Q: What is the starting design, and how does it sit on its target?

A: It is a 121-residue nanobody against an HD/PDEase domain-containing protein from Hypocreales. All structures and outcomes here are predictions, with no binding measurements behind them.

Target sequence: MKRPLRQSLRRLVPEHPAALAALDIALSSLPHSIINHSFRVFLYAKAMNASSNEESLPTSPVKTIRIADHVLFVACILHDIGITEKYDSIARRFEVTSADEAANLLRSNGVDEDSIREAWLAISLHSSPGIAEYLPGTVGAMRKAIMAEFGAMDVPENELGEEERDLLLHGQDLERLDIETELGDAIVRQCRKSRTKAPSASWPGVMLRAFEQDPEHVGANKAFWDCS

Starting nanobody: QVQLVESGGGLVQAGGSLRLSCAASGYGLNNFNFGWFRQAPGKEREGVAAMSSTGRYTLYADSVKGRFTISRDKGKNTVYLQMDSLKPEDTATYYCAAGLSMFIMPFYNHWGQGTQVTVSS

Predicted starting complex, target first:
């Protein structure tokens, strides 16, 4: 099944074979809500990445590199690809599976190994609250983009262009379509088939346990409802 | 940017009904999840009911399940909480909130001022 892509979204795609290949995979494999979510994450991650370029800490032990926009796009557009049925039999968490797919695609398109490693880490750690957002470079930027996507962090608005801000604000081409619930249900569906994807100290593990306590309640993020 | 105004609170006898309204205004309202929260004196604020941005998903606290119904008006930006079979334990200030996360109260970034519901025995 192919998803149509609005012209406004196509203009956001970096002109690079790797980005075009990743987009094709996303349009043929991911539901509309996750495609839109991934584009929003890309816009937020670009903004977070631009803001952090001047925040070099002399004492930081963590080295990072700048990655090209097309590498960032591949990381963002594929970061949830591991939740699709194609990967149900893979024993690893969907985050790692997604990272592996992005790395393979980038390598096939001649991207340097340091940039590939940065993208792999950003994808693998994107669901690691309390750690990943404190990492420098793309890993931190992508984690912060996920936080902004769900309202946990403000985006640096001065790093967004007017067209990007209008697209995010008015939402016709980037409608959310219940992304939080849709994504949560997809994760639980997959983890029910393969429990090794849901270690107890992980986001998928928390969600699977919550589903098992109340299977009639949909929206797998429901594990956090009572923590409010 | 997003503004929420509650109405419909009041005094009601146990077993009675009330319907709370939340009028929302601003940009991008079709992308927000809406929730009803309540806070009784001396207690922490708690979630009561929530509805996803499309209306497809709803949640209820166990204490109100089967008695309360969250809904929205098609064509208007108004969210409702129908409260039936009210109990004295339901006495609280009720708040409407909007956010990009349905399930986590700190991620509801926009809040109304609240409306008082008092249920007498």
């Amino acid at each position: 099944m192919k998803r149509p892509l609005r012209q406004s979204l196509r203009r956001l795609v970096p002109e690079h074979p790797a980005a075009l290949a990743a987009l094709d995979i996303a349009l043929s494999s991911l539901p509309h809500s996750i495609i839109n979510h991934s584009f929003r994450v890309f816009l937020y991650a670009k903004a977070m990445n631009a803001s952090s370029n001047e925040e070099s800490l002399p004492t930081s032990p963590v080295k990072t590199i700048r990655i090209a926009d097309h590498v960032l796009f591949v990381a963002c557009i594929l970061h949830d690809i591991g939740i699709t049925e194609k990967y149900d039999s893979i024993a690893r968490r969907f985050e790692v599976t997604s990272a592996d797919e992005a790395a393979n695609l980038l390598r096939s398109n001649g991207v340097d190994e340091d940039s590939i490693r940065e993208a792999w880490l950003a994808i693998s750690l994107h669901s690691s609250p309390g750690i990943a957002e404190y990492l420098p470079g793309t890993v931190g930027a992508m984690r912060k983009a996920i936080m902004a996507e769900f309202g946990a962090m403000d985006v640096p608005e001065n790093e967004l262009g007017e067209e990007e801000r209008d697209l995010l604000l008015h939402g016709q081409d980037l409608e959310r379509l219940d992304i939080e619930t849709e994504l949560g249900d997809a994760i639980v569906r997959q983890c029910r088939k393969s429990r090794t994807k849901a270690p107890s100290a992980s986001w998928p593990g928390v969600m699977l346990r919550a589903f098992e306590q109340d299977p009639e309640h949909v929206g797998a993020n429901k594990a956090f409802w009572d923590c409010s | 940017q997003v503004q929420l105004v509650e109405s419909g609170g009041g005094l009601v006898q146990a077993g009675g009904s009330l319907r709370l309204s939340c009028a929302a205004s601003g940009y991008g309202l079709n992308n927000f999840n809406f929730g009803w929260f309540r806070q009784a004196p001396g207690k922490e604020r708690e979630g009561v009911a929530a509805m996803s941005s499309t209306g497809r998903y709803t949640l209820y606290a166990d204490s109100v399940k089967g008695r309360f119904t969250i809904s929205r008006d098609k064509g208007k930006n108004t969210v409702y909480l129908q409260m039936d079979s009210l109990k004295p334990e339901d006495t609280a200030t009720y708040y409407c909130a909007a956010g990009l996360s349905m399930f986590i109260m700190p991620f509801y970034n926009h809040w109304g001022q609240g409306t008082q519901v008092t249920v007498s025995s």

Numbering is sequential along each chain, not by an antibody scheme. In the binder's CDR1, Tyr27 lies against target Leu169 and His170, and Asn31 against Arg176. In CDR2, Ser52, Ser53 and Thr54 hydrogen-bond to target Asp178, while Arg56 and Tyr57 engage Glu182. CDR3 hydrogen-bonds to target Glu180 through Ser101 and the Met102 backbone, and its hydrophobic residues rest on Phe150, Ala152 and Phe224. This design is the initial baseline, and any mutant that scores above the baseline replaces it.

Q: What does N31M do in CDR1?

A: It scores below the baseline and is dropped. Asn31 packs against target Arg176 and hydrogen-bonds to its backbone. Methionine keeps the packing and reaches Gly171, but its side chain cannot make that bond, which may explain the decline.

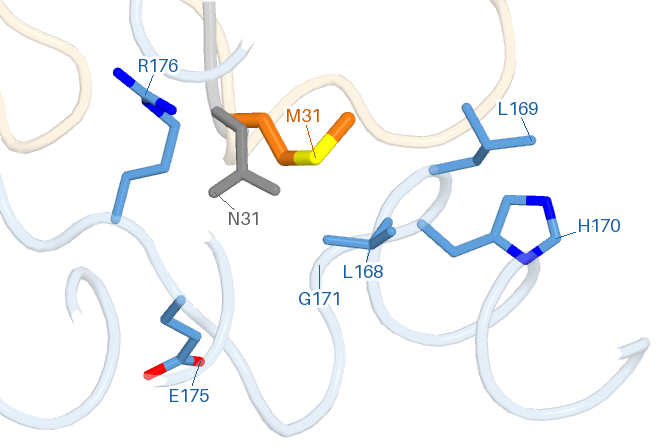
N31M near target Gly171 and Arg176, with the old side chain gray, the new one orange and target residues blue. Each close-up shows one of several predicted models, with close polar atoms joined by dashes; some don't hold up in repeat predictions, and the text doesn't count them.

Q: How about G28T in CDR1 with F103M in CDR3?

A: This mutant scores far below the baseline. Gly28 only grazes target Leu169, while Phe103 lies against Glu180 and Asn221; after the changes, the binder has no reliable placement. Threonine may restrict a loop that needs glycine's flexibility, or methionine may replace a flat ring poorly, but the two effects cannot be separated.

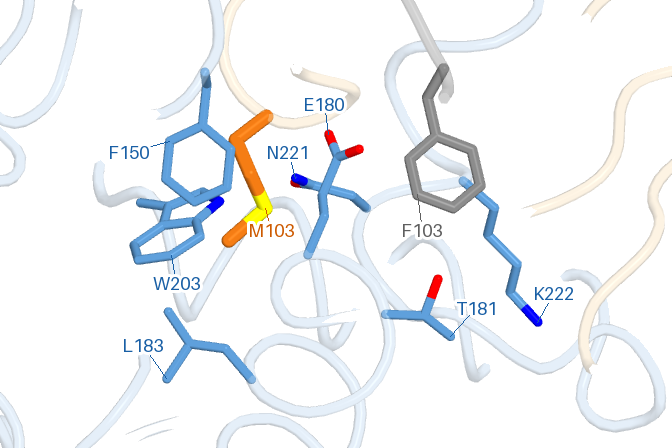
F103M, with the mutant laid onto the baseline pose, near target Glu180, Thr181 and Asn221.

Q: And F107L in CDR3?

A: The modelled interface improves, and this becomes the baseline. Leucine touches target Ala152 just as phenylalanine does, and the neighbouring binder Pro106 gains contact with target Cys227. A smaller hydrophobic side chain may let the loop settle more closely.

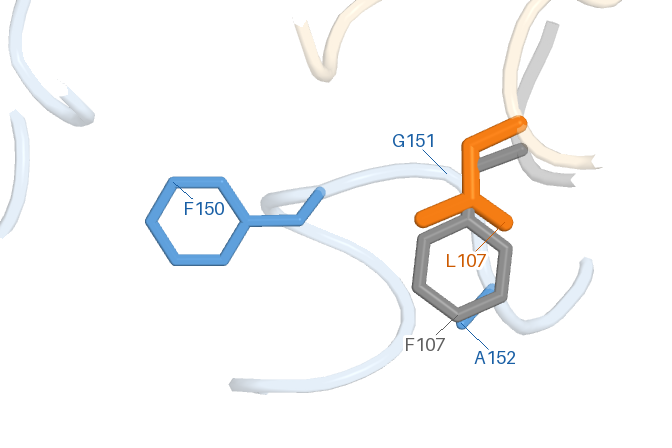
F107L beside target Phe150, Gly151 and Ala152.

Q: What comes of Y27T in CDR1 with P106Y in CDR3?

A: The pair is predicted to be neutral, so the baseline stays. Tyr27 rests on target His170, whereas the shorter threonine just brushes Leu169. Tyrosine at 106 gives up proline's contact with Cys227 and finds no stable partner. Neither original contact appears essential.

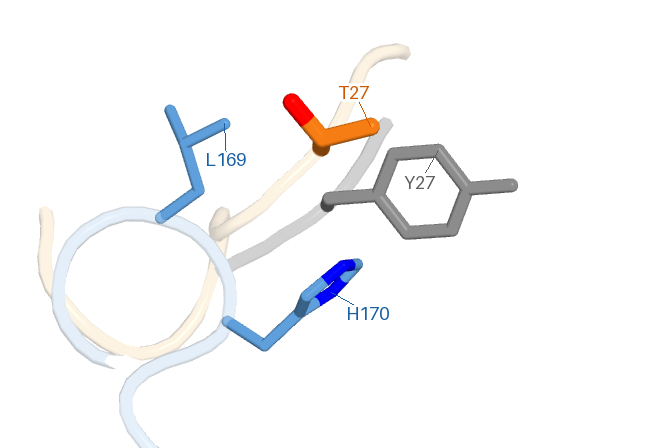
Y27T beside target Leu169 and His170.

Q: What if CDR2 takes R56Y and L59Y?

A: Binding is predicted to be greatly impaired, and the mutant is discarded. Arg56 forms a salt bridge with target Glu182, which uncharged tyrosine cannot reproduce. The binder adopts another pose, with Tyr56 against target Trp225. Position 59 has no consistent contact in either this baseline or the mutant, so the lost charge pair is the likelier cause, though it is not isolated.

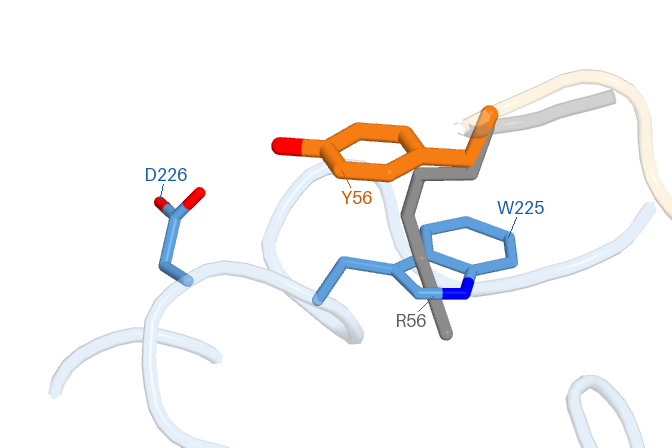
R56Y near target Trp225 and Asp226, with the old binder laid onto the new pose.

Q: What about N31M in CDR1 together with F103Y in CDR3?

A: This scores above the baseline, and both changes are carried forward. Met31 again loses asparagine's bond to the target Arg176 backbone, packing on that residue and Leu169. Where Phe103 touches only Glu180, tyrosine also reaches Thr181, Gly219, Asn221 and Lys222, and hydrogen-bonds to Thr181. Binder Tyr57 gains packing against Glu182 too.

Since N31M alone is unfavorable in the starting design, F103Y probably supplies the gain: it keeps the ring and adds a hydroxyl suited to these polar surroundings.

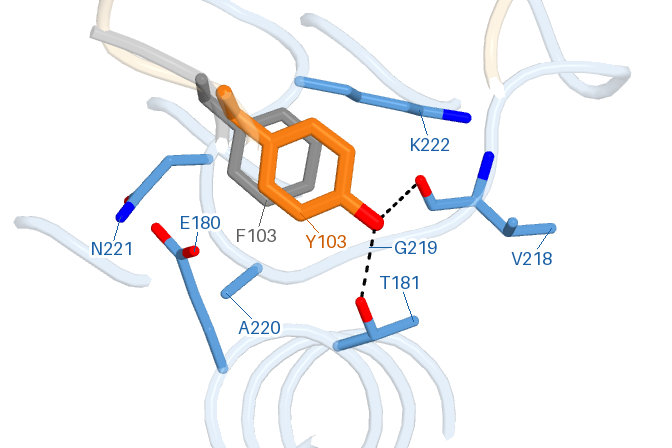
F103Y among target Glu180, Thr181, Gly219, Asn221 and Lys222.

Q: How do S53R and R56M fare in CDR2?

A: The modelled interface deteriorates sharply, and neither is kept. Ser53 bonds to target Asp178 through both backbone and side chain, and Arg56 pairs with Glu182. The mutant has no dependable pose. Arginine might seem a good partner for aspartate, but it may be too long for serine's place, while methionine removes the charge at 56. Either could be responsible.

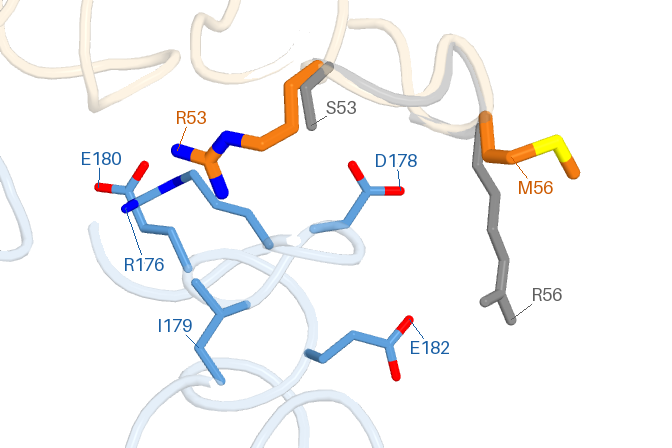
S53R and R56M, with the mutant laid onto the baseline pose, near target Asp178 and Glu182.

Q: What happens with Y27E in CDR1 and L100F in CDR3?

A: The mutant scores about level with the baseline, which stands. Glu27 packs on target Leu169, replacing tyrosine's faint contact with His170. Phe100 keeps leucine's packing on Phe150 and Arg176, but loses the Gly151 contact and the backbone hydrogen bond to Arg176. Binder Tyr57 also lets go of Glu182. The contacts do not explain why these losses cost so little.

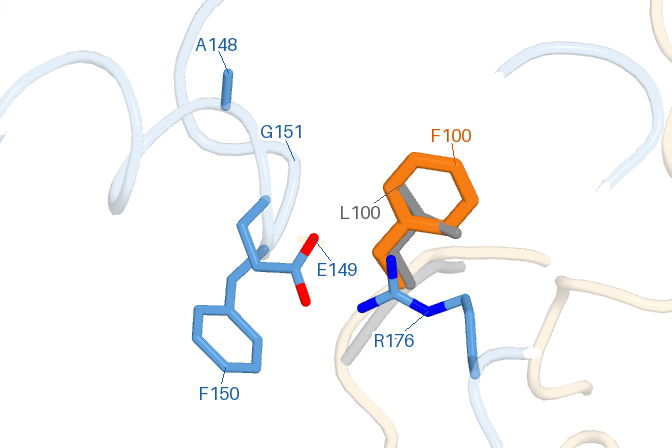
L100F beside target Phe150, Gly151 and Arg176.

Q: And M31Y in CDR1 with M105R in CDR3?

A: Together they are predicted to be beneficial, and they form the new baseline. Tyr31 keeps methionine's contacts with target Leu169 and Arg176, adds Leu168, and hydrogen-bonds to the Gly171 backbone. Met105 touches only Ser228, whereas arginine also packs on Trp225 and bonds to its backbone. Elsewhere, binder Pro106 gains contact with Ser228, and Ser53 loses its backbone bond to Asp178.

Both new side chains combine a packing surface with a polar tip that can reach exposed backbone, so either or both may account for the gain.

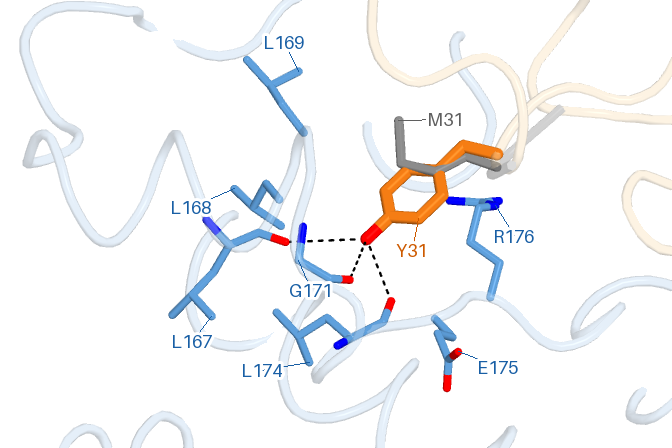
M31Y among target Leu168, Leu169, Gly171 and Arg176.

Q: What is the effect of T54N in CDR2 with Y108F in CDR3?

A: The pair is predicted to be strongly deleterious and is set aside. Thr54 packs on target Asp178 and bonds to it through backbone and side chain, while Tyr108 lies against Trp225. No trustworthy pose emerges for the mutant. Asparagine is polar too, but may not match the geometry of threonine's hydroxyl; a cost from removing the Tyr108 hydroxyl cannot be excluded.

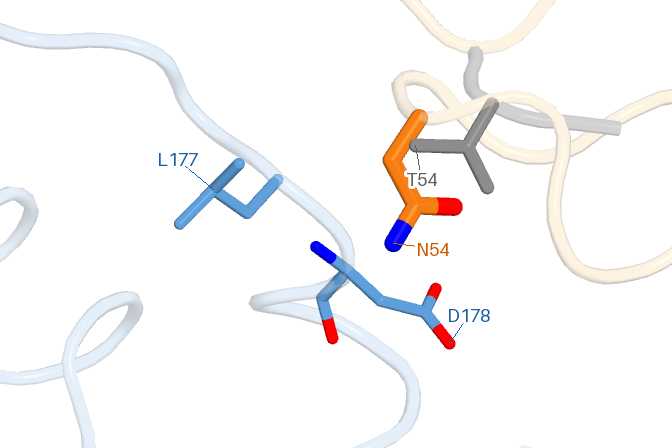
T54N beside target Leu177 and Asp178.

Q: What does S52H do by itself in CDR2?

A: It scores far below the baseline and is not retained. Ser52 hydrogen-bonds to target Asp178, and with histidine there the binder's position becomes uncertain. Histidine can donate a hydrogen bond, but its ring probably does not fit where the small serine meets the carboxylate.

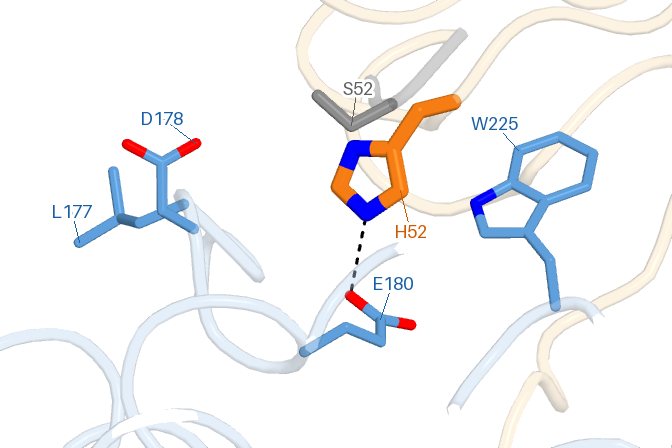
S52H near target Leu177, Asp178, Glu180 and Trp225.

Q: How about Y31F in CDR1 with Y103F in CDR3?

A: The modelled interface deteriorates greatly, so both tyrosines stay. Phe31 touches more of the target, adding His170 and Leu174, but cannot bond to the Gly171 backbone. Phe103 loses the Thr181 hydrogen bond and the packing on Thr181, Asn221 and Lys222, touching only Glu180 and Ala220. Binder Arg105 also loses its hold on Trp225, while Thr54 gains Leu177. The changes remove only two hydroxyls, so at least one evidently matters, and extra nonpolar contact does not compensate.

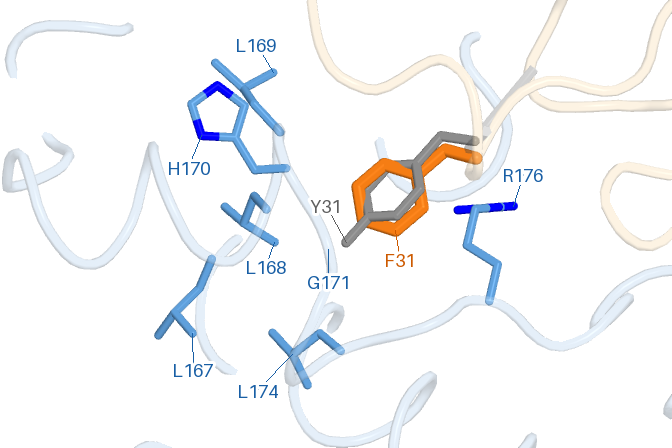
Y31F among target Leu168, Leu169, His170, Gly171, Leu174 and Arg176.

Q: And Y103D in CDR3?

A: It is predicted to impair binding severely, and the baseline holds. Tyr103 packs on target Glu180, Thr181, Asn221 and Lys222 and bonds to Thr181; with aspartate, no convincing pose remains. Aspartate is probably too short to fill this space, and it would put a negative charge near Glu180.

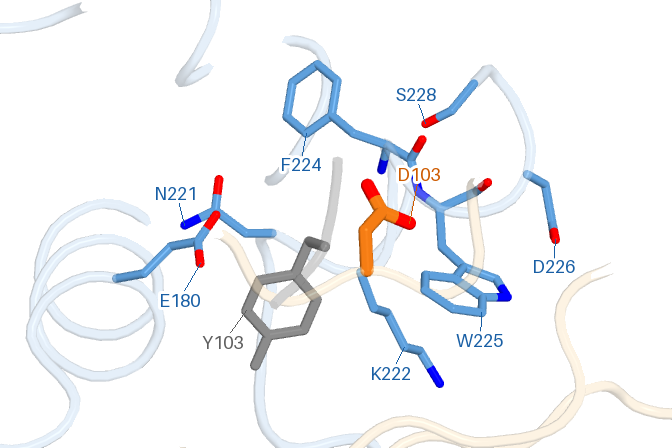
Y103D, with the mutant laid onto the baseline pose, near target Glu180, Asn221 and Lys222.

Q: What does I104R do in CDR3?

A: It is predicted to be neutral and is not adopted. Arginine packs on target Phe224 as isoleucine does, plausibly through the aliphatic part of its side chain. Meanwhile, binder Tyr31 gains contact with Leu174 and loses its bond to Gly171, with little net effect.

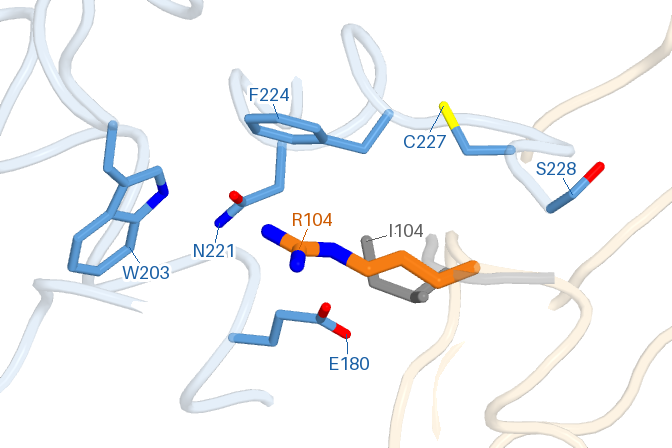
I104R near target Glu180, Asn221 and Phe224.

Q: Which design is best overall?

A: The one carrying N31Y, F103Y, M105R and F107L. It scores far above the start, and its interface is predicted with confidence.

Final nanobody: QVQLVESGGGLVQAGGSLRLSCAASGYGLNYFNFGWFRQAPGKEREGVAAMSSTGRYTLYADSVKGRFTISRDKGKNTVYLQMDSLKPEDTATYYCAAGLSMYIRPLYNHWGQGTQVTVSS

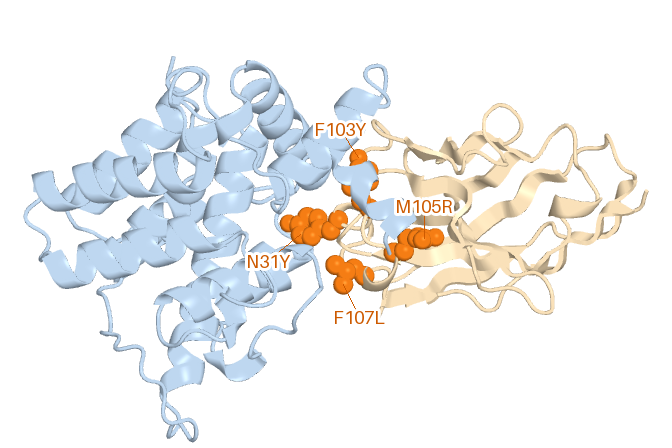
The whole final complex, with the target pale blue, the binder pale orange and the side chains that differ from the start as orange spheres.

Q: What does this target want from a binder?

A: The predictions favor a close polar fit to its acidic stretch. Small hydroxyl side chains at binder positions 52, 53 and 54 surround target Asp178, while Ser101 and the Met102 backbone engage Glu180. Arg56 also looks worth keeping: it pairs with Glu182 in earlier baselines, and both mutants replacing it fare badly, though each carries another change.

Around this core, the predictions favor side chains that both pack and hydrogen-bond: Tyr103 at target Thr181, Tyr31 at the Gly171 backbone, and Arg105 at Trp225. Leucine is preferred to phenylalanine at 107, against Ala152. Binder positions 27, 100, 104 and 106 appear more tolerant.

The changes to avoid, by these predictions, are larger side chains around Asp178, a short acidic residue at 103, and removal of both tyrosine hydroxyls at 31 and 103.